The target is a Tubby C 2 family protein from Enterococcaceae. Its binding site spans several strands and their neighbouring loops, and mixes hydrophobic and polar side chains.

Target sequence: MSEFFIQEQQLSNITRTIVKDEDGKSLFLLVGRWGTRGDALTLYAMSGELVASIKQTSFAFGTRFELYKGFEKVGVLRKILHLNSDFYYIQHLHWTVLGDIKNHQYSIYQVNHKVMDMNKATLFSGDYFSLNVSNDEDAPLCICVAAVLDYWLYNKKKNATRKPIIGWGTC

The starting design is a helical minibinder of 81 residues: GLEEALEEAENNPDLSKEEILELIEKAIEEAKEEGDKEIYDMLSELREEIVKDKDFDDQDVREMAINLFGLLLKIKKEQQQ

Predicted structure:
Amino acid sequence: MSEFFIQEQQLSNITRTIVKDEDGKSLFLLVGRWGTRGDALTLYAMSGELVASIKQTSFAFGTRFELYKGFEKVGVLRKILHLNSDFYYIQHLHWTVLGDIKNHQYSIYQVNHKVMDMNKATLFSGDYFSLNVSNDEDAPLCICVAAVLDYWLYNKKKNATRKPIIGWGTC
Amino acid sequence: GLEEALEEAENNPDLSKEEILELIEKAIEEAKEEGDKEIYDMLSELREEIVKDKDFDDQDVREMAINLFGLLLKIKKEQQQ
Repeated sequence: MSEFFIQEQQLSNITRTIVKDEDGKSLFLLVGRWGTRGDALTLYAMSGELVASIKQTSFAFGTRFELYKGFEKVGVLRKILHLNSDFYYIQHLHWTVLGDIKNHQYSIYQVNHKVMDMNKATLFSGDYFSLNVSNDEDAPLCICVAAVLDYWLYNKKKNATRKPIIGWGTC
Repeated sequence: GLEEALEEAENNPDLSKEEILELIEKAIEEAKEEGDKEIYDMLSELREEIVKDKDFDDQDVREMAINLFGLLLKIKKEQQQ
């Protein structure tokens, strides 16, 4: 079991996020664009090697993503329920995301086997999200999934925030 | 109801997609009779996703059902408190 740390996301539609180990060493760079069908987040090793990616393929509202290990499609992340529950399923990997995604307190399971836990952490000079991954081989895909879920919450927050228009709507 | 459906799905790893759908449909009927709208809505949503997407295999359907039944039991217990 290894621990991976993801820094808070930048406020833009272009994303650069460094993933670190518990000693603060940079392990991966997550890069990509958010907002439209066909956009992808790509995880690079610090060597520059493409390790994994996640591509938005949803018809509307970002509810379907394809997961890649290298250039091989290995799973499809689906949002299954849309109401009051955070319920996502990853086809072909047979992973289920359960918990409080909004508050970054959730897990990924394969049947009864835990694949990953997400929790908040304070580390170094800021706040991070901690991923405890049971098998290191799964870490690149877990990072991509966590990034999409976090960016999904960010996108909702950005869309809900409007610049005040001074005097508009005031009686 | 939900307890029985969860137990059946957990104890029988070889259930087919159609057999799991039958468990889901039984749970939907019971939610309707008990007036549990939230449970009814969530189970109906899962049923529709499974039926709509033919790419789900037996293992996909079983795992989704097990996890949703477990979640709904937790919600039901919280509502009784």

All structures and changes in binding here come from computation, not measurement. Each mutant is built on and compared with the baseline, the best design so far.

## Mutant 1: Met42 and Asp57

Judge Met42 to Ser with Asp57 to Thr: does binding drop?

Result: No, predicted binding holds steady, and the baseline stays. Met42, in helix 3, only grazes target Leu81, Asn84 and Ser85, and serine still brushes Leu81. Neither residue at loop position 57 makes a lasting target contact.

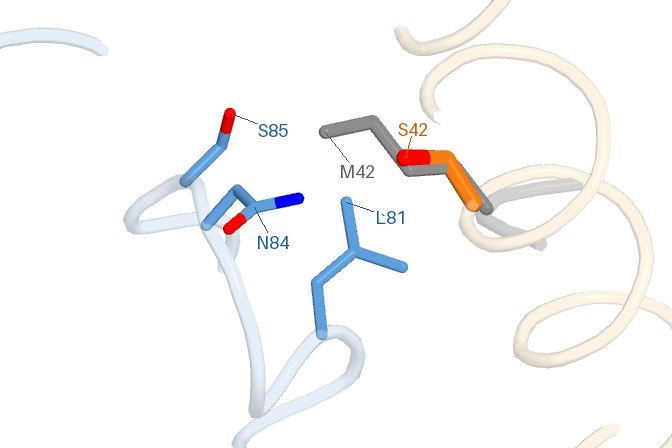
Met42 to Ser, with the old side chain gray, the new one orange, and target Leu81, Asn84 and Ser85 blue. Dashes in these pictures mark polar contacts in a single prediction; the text counts only contacts that most of the models share.

## Mutant 2: Phe56 and Gln59

Is Phe56 to Leu with Gln59 to Glu worth pursuing?

Result: No, it is predicted to bind worse. The binder's loop residue Phe56 rests against target Ile80 and Gln91, while leucine keeps only Gln91. Position 59 stays against target His94. Losing the Ile80 contact may outweigh a new backbone hydrogen bond from binder Asp55 to Gln91, though this pair alone cannot separate the substitutions.

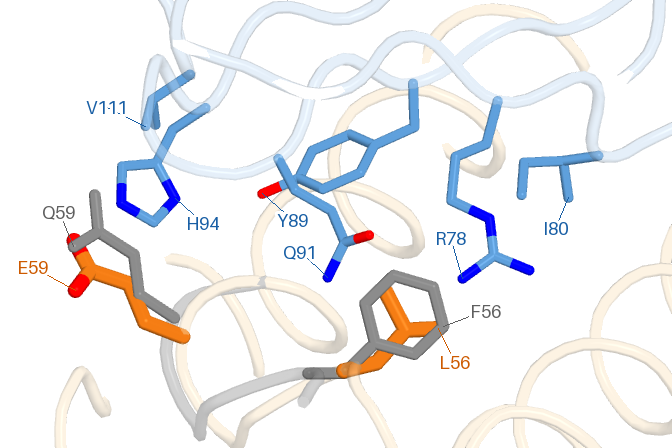
Phe56 to Leu and Gln59 to Glu, near target Ile80, Gln91 and His94.

## Mutant 3: Asp53 and Asn67

Would Asp53 to Ser with Asn67 to Asp bind better or worse than the baseline?

Result: Far worse, by prediction. In the baseline, loop residue Asp53 forms a salt bridge with target Arg78, while Asn67 in helix 4 hydrogen-bonds to target Thr96 and touches Leu98. The mutant cannot be placed reliably, so its contacts are unknown. Removing a paired charge and adding one beside a leucine could both be costly.

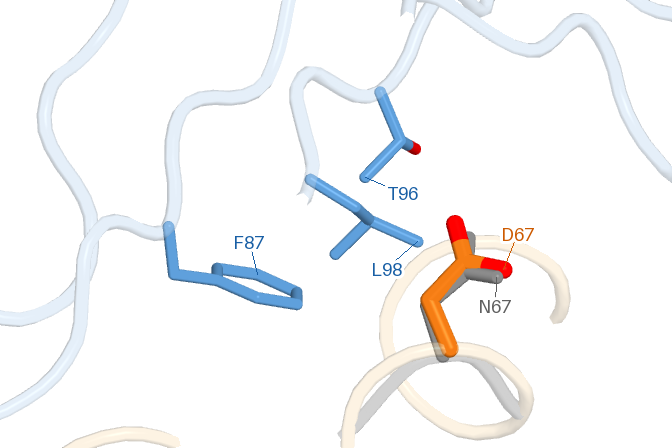
Asn67 to Asp, overlaid on the baseline's pose, with target Phe87, Thr96 and Leu98.

## Mutant 4: Gln59

How does Gln59 to Glu alone affect recognition of the target?

Result: Predicted recognition looks essentially the same, and the baseline stays. Either side chain lies against target His94 from helix 4. This points to Phe56 to Leu as the likely problem in mutant 2.

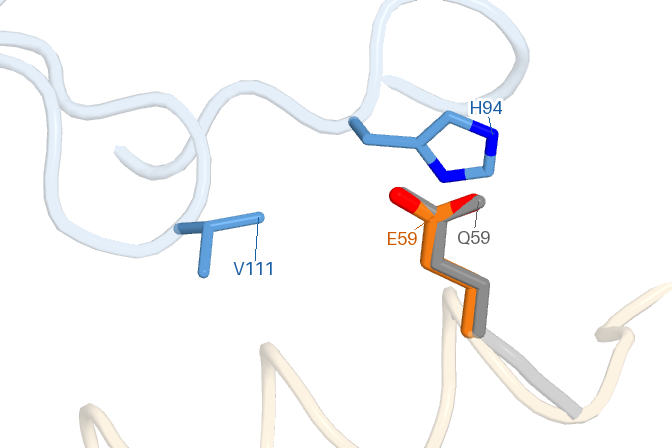
Gln59 to Glu, beside target His94 and Val111.

## Mutant 5: Glu63

Consider Glu63 to Ala: does binding drop?

Result: No, predicted binding climbs sharply, and this becomes the baseline. Glu63, in helix 4, lies against target His94 and Val111, whereas alanine meets Tyr89 and Val111. Binder Asn67 also gains a hydrogen bond to the Val111 backbone. A small, uncharged side chain probably lets the helix settle more snugly.

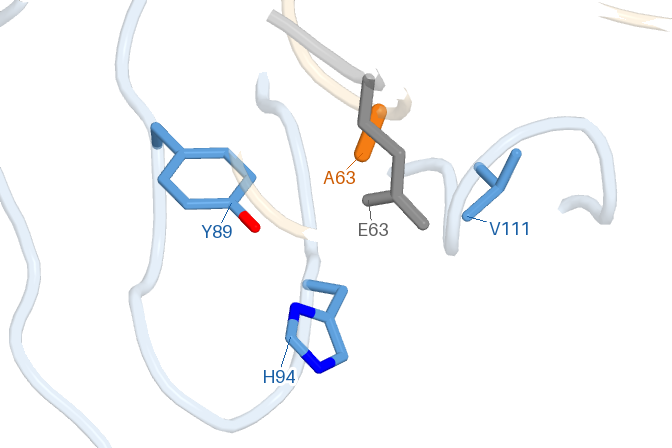
Glu63 to Ala, among target Tyr89, His94 and Val111.

## Mutant 6: Asp55

Is Asp55 to Phe worth pursuing?

Result: Not for binding, which is predicted to be about unchanged. Both side chains only skim target Gln91 from the binder's loop, so the ring apparently finds little to cover.

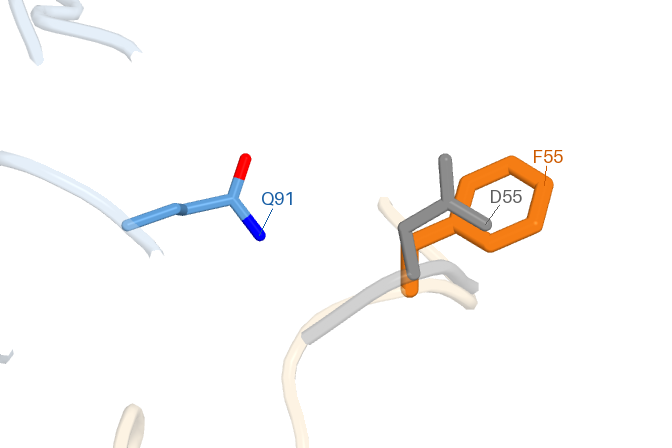
Asp55 to Phe, beside target Gln91.

## Mutant 7: Glu45

Would Glu45 to Tyr bind better or worse than the baseline?

Result: It is predicted to bind far worse. Glu45, in helix 3, lies along target Leu81 and Leu83 and hydrogen-bonds to the His82 backbone. Tyrosine touches Ile80 and Leu81 but gives up Leu83 and the hydrogen bond, suggesting that a ring cannot replace the carboxylate's hold on this target loop.

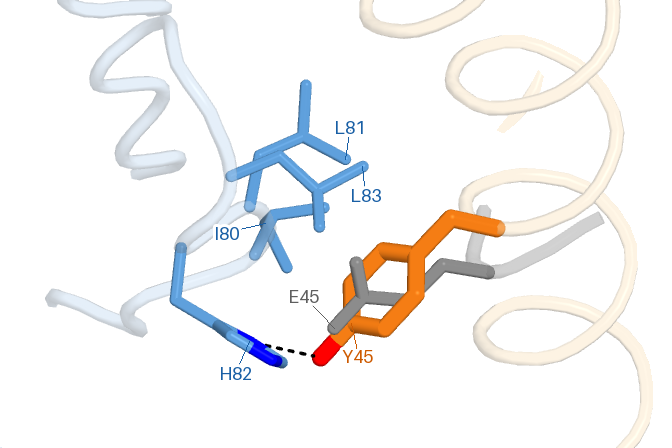
Glu45 to Tyr, with target Ile80, Leu81, His82 and Leu83.

## Mutant 8: Asp53 and Asp57

What does Asp53 to Leu with Asp57 to Met do to recognition?

Result: Predicted recognition suffers greatly, and no reliable bound arrangement emerges. Leucine cannot form the salt bridge that Asp53 makes with target Arg78, while Asp57 only brushes target His94 in the baseline. The salt bridge is the likelier cause, but neither this mutant nor mutant 3 isolates it.

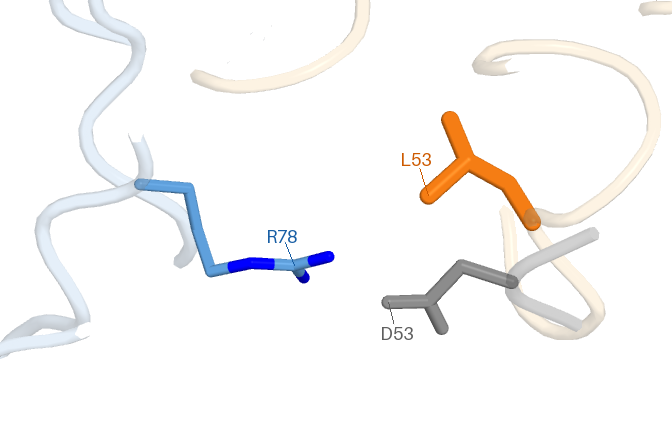
Asp53 to Leu, overlaid on the baseline's pose, with target Arg78.

## Mutant 9: Asn67

Judge Asn67 to Tyr: does binding drop?

Result: Yes, predicted binding drops steeply. Tyrosine still contacts target Phe87, Thr96 and Leu98, but loses asparagine's hydrogen bonds to Thr96 and the Val111 backbone. Binder Leu68 also parts from Phe87. The compact amide seems to fit polar partners that the longer side chain misses.

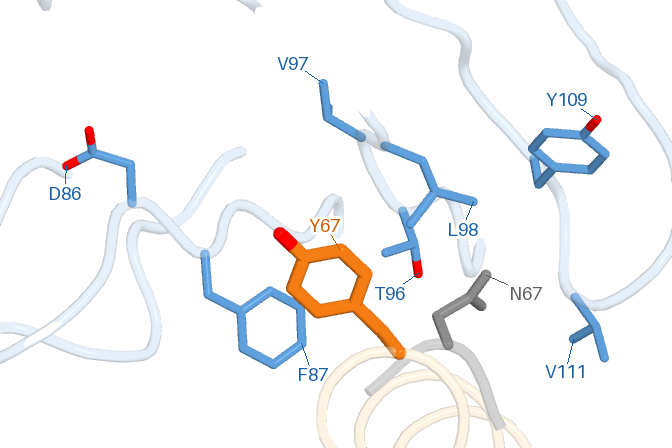
Asn67 to Tyr, among target Phe87, Thr96, Leu98 and Val111.

## Mutant 10: Asn67

Is Asn67 to Trp worth pursuing?

Result: No, it is expected to bind far worse. Like tyrosine, tryptophan keeps the packing at this position but loses the hydrogen bonds, and binder Leu68 again leaves target Phe87. Aromatic bulk appears to be a poor trade here.

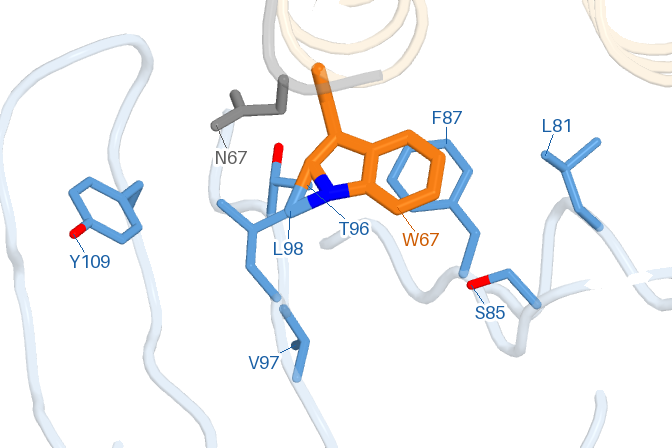
Asn67 to Trp, among target Phe87, Thr96, Leu98 and Tyr109.

## Mutant 11: Gln59

Would Gln59 to Tyr bind better or worse than the baseline?

Result: Neither; predicted binding is about the same, so Gln59 stays. Glutamine now only grazes target Tyr89 and His94, while tyrosine leans on His94 and Val111. The added contact brings no clear gain, and the contacts do not show why.

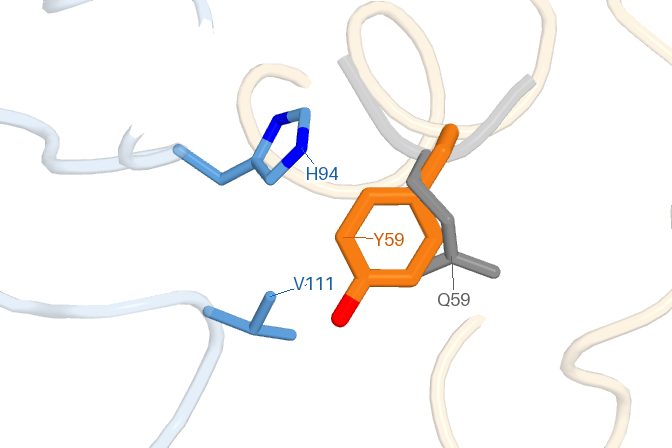
Gln59 to Tyr, beside target His94 and Val111.

## Mutant 12: Ala63 and Met64

How does Ala63 to Gln with Met64 to Ile affect recognition?

Result: Modelled recognition suffers badly. Gln63 keeps target Tyr89 but loses Val111. Ile64, also in helix 4, touches target Ile80, Phe87 and Tyr89 as methionine does, yet binder Glu49 loses its contact with Ile80. Renewed bulk at 63, branching at 64, or both may disturb the fit.

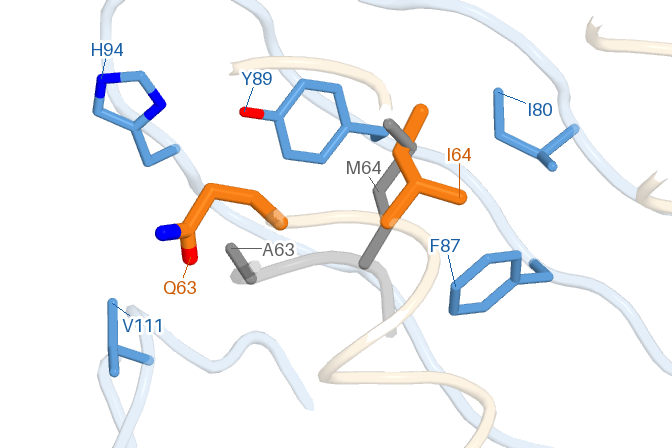
Ala63 to Gln and Met64 to Ile, with target Ile80, Phe87, Tyr89 and Val111.

## Mutant 13: Asp41 and Ile66

Consider Asp41 to Asn with Ile66 to Glu: does binding drop?

Result: Yes, predicted binding drops. Position 41, in helix 3, goes from no stable contact to brushing target Asn84. Position 66, in helix 4, skims target Val111 before and after, and Asn112 too as glutamate. These faint contacts do not explain the loss.

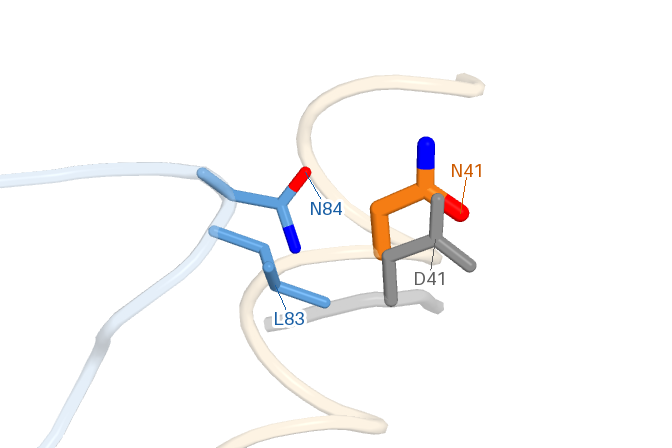
Asp41 to Asn, near target Leu83 and Asn84.

## Mutant 14: Glu49 and Leu68

Is Glu49 to Ser with Leu68 to Met worth pursuing?

Result: Yes, it is predicted to bind better, and both substitutions join the baseline. In helix 3, Glu49 rests on target Ile80, whereas serine hydrogen-bonds to that residue's backbone. In helix 4, flexible Met68 keeps leucine's contact with target Phe87 and also reaches Leu81. Either or both could supply the gain.

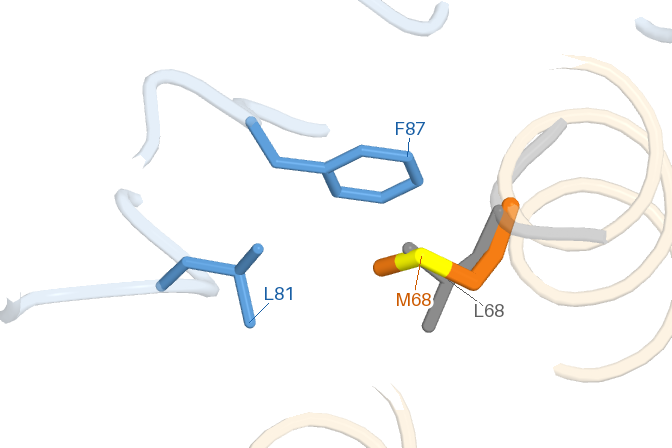
Leu68 to Met, with target Leu81 and Phe87.

## Mutant 15: Leu46

Would Leu46 to Phe bind better or worse than the baseline?

Result: Better, by prediction, and it becomes the baseline. Leu46, in helix 3, scarcely reaches target Ile80 and Leu81, while phenylalanine sits against Ile80. The larger ring plausibly fills space beside this hydrophobic residue.

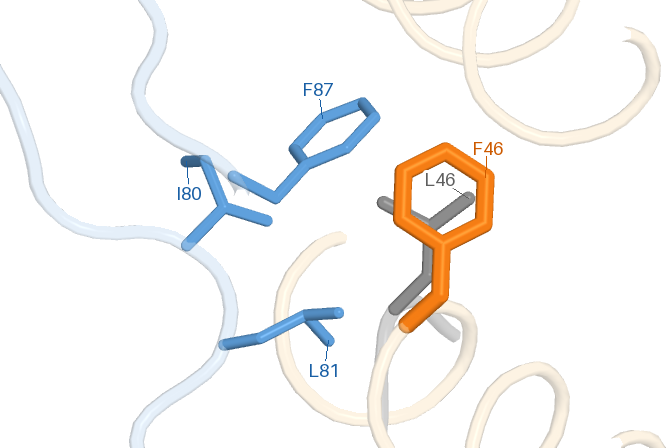
Leu46 to Phe, near target Ile80, Leu81 and Phe87.

## Mutant 16: Met68

What does Met68 to Ile do to recognition?

Result: Predicted recognition suffers, so Met68 stays. Isoleucine keeps target Phe87 but loses Leu81. Like the original leucine, it seems too short to span both.

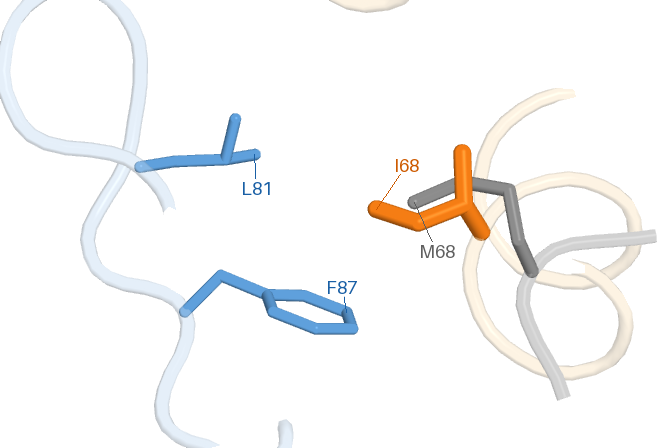
Met68 to Ile, with target Leu81 and Phe87.

## What this target wants

The best design is mutant 15, which carries Leu46 to Phe, Glu49 to Ser, Glu63 to Ala and Leu68 to Met. It is predicted to bind far better than the start, with a confidently modelled interface.

Final sequence: GLEEALEEAENNPDLSKEEILELIEKAIEEAKEEGDKEIYDMLSEFRESIVKDKDFDDQDVRAMAINMFGLLLKIKKEQQQ

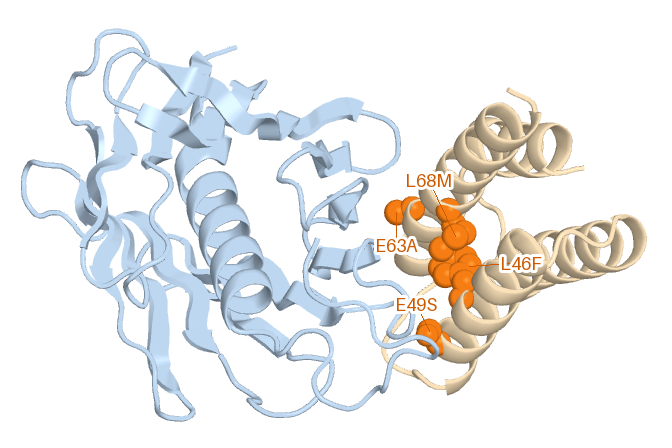
The final complex, with the target pale blue, the binder pale orange and side chains that differ from the start as orange spheres.

The predictions favor hydrophobic cover for target Ile80, Leu81, Phe87 and Tyr89. The binder supplies it with aromatic rings at 46 and 56 and flexible methionines at 64 and 68, while a small alanine at 63 fits against target Tyr89 and Val111.

They also favor keeping the polar contacts around that patch: binder Glu45 and Ser49 with the target's loop backbone, binder Asp53 with target Arg78, and binder Asn67 with target Thr96 and the Val111 backbone. Binder Asp60 hydrogen-bonds to target Tyr89, Gln91 and His94, but is never substituted, and positions 49, 53 and 64 change only alongside others, so their individual needs are less certain.

The predictions argue against aromatic bulk at binder positions 45 and 67, long polar side chains at 63, isoleucine at 68, and probably leucine at 56 or loss of the charge at 53. The substitutions tried at 42, 55 and 59 offer no clear predicted gain.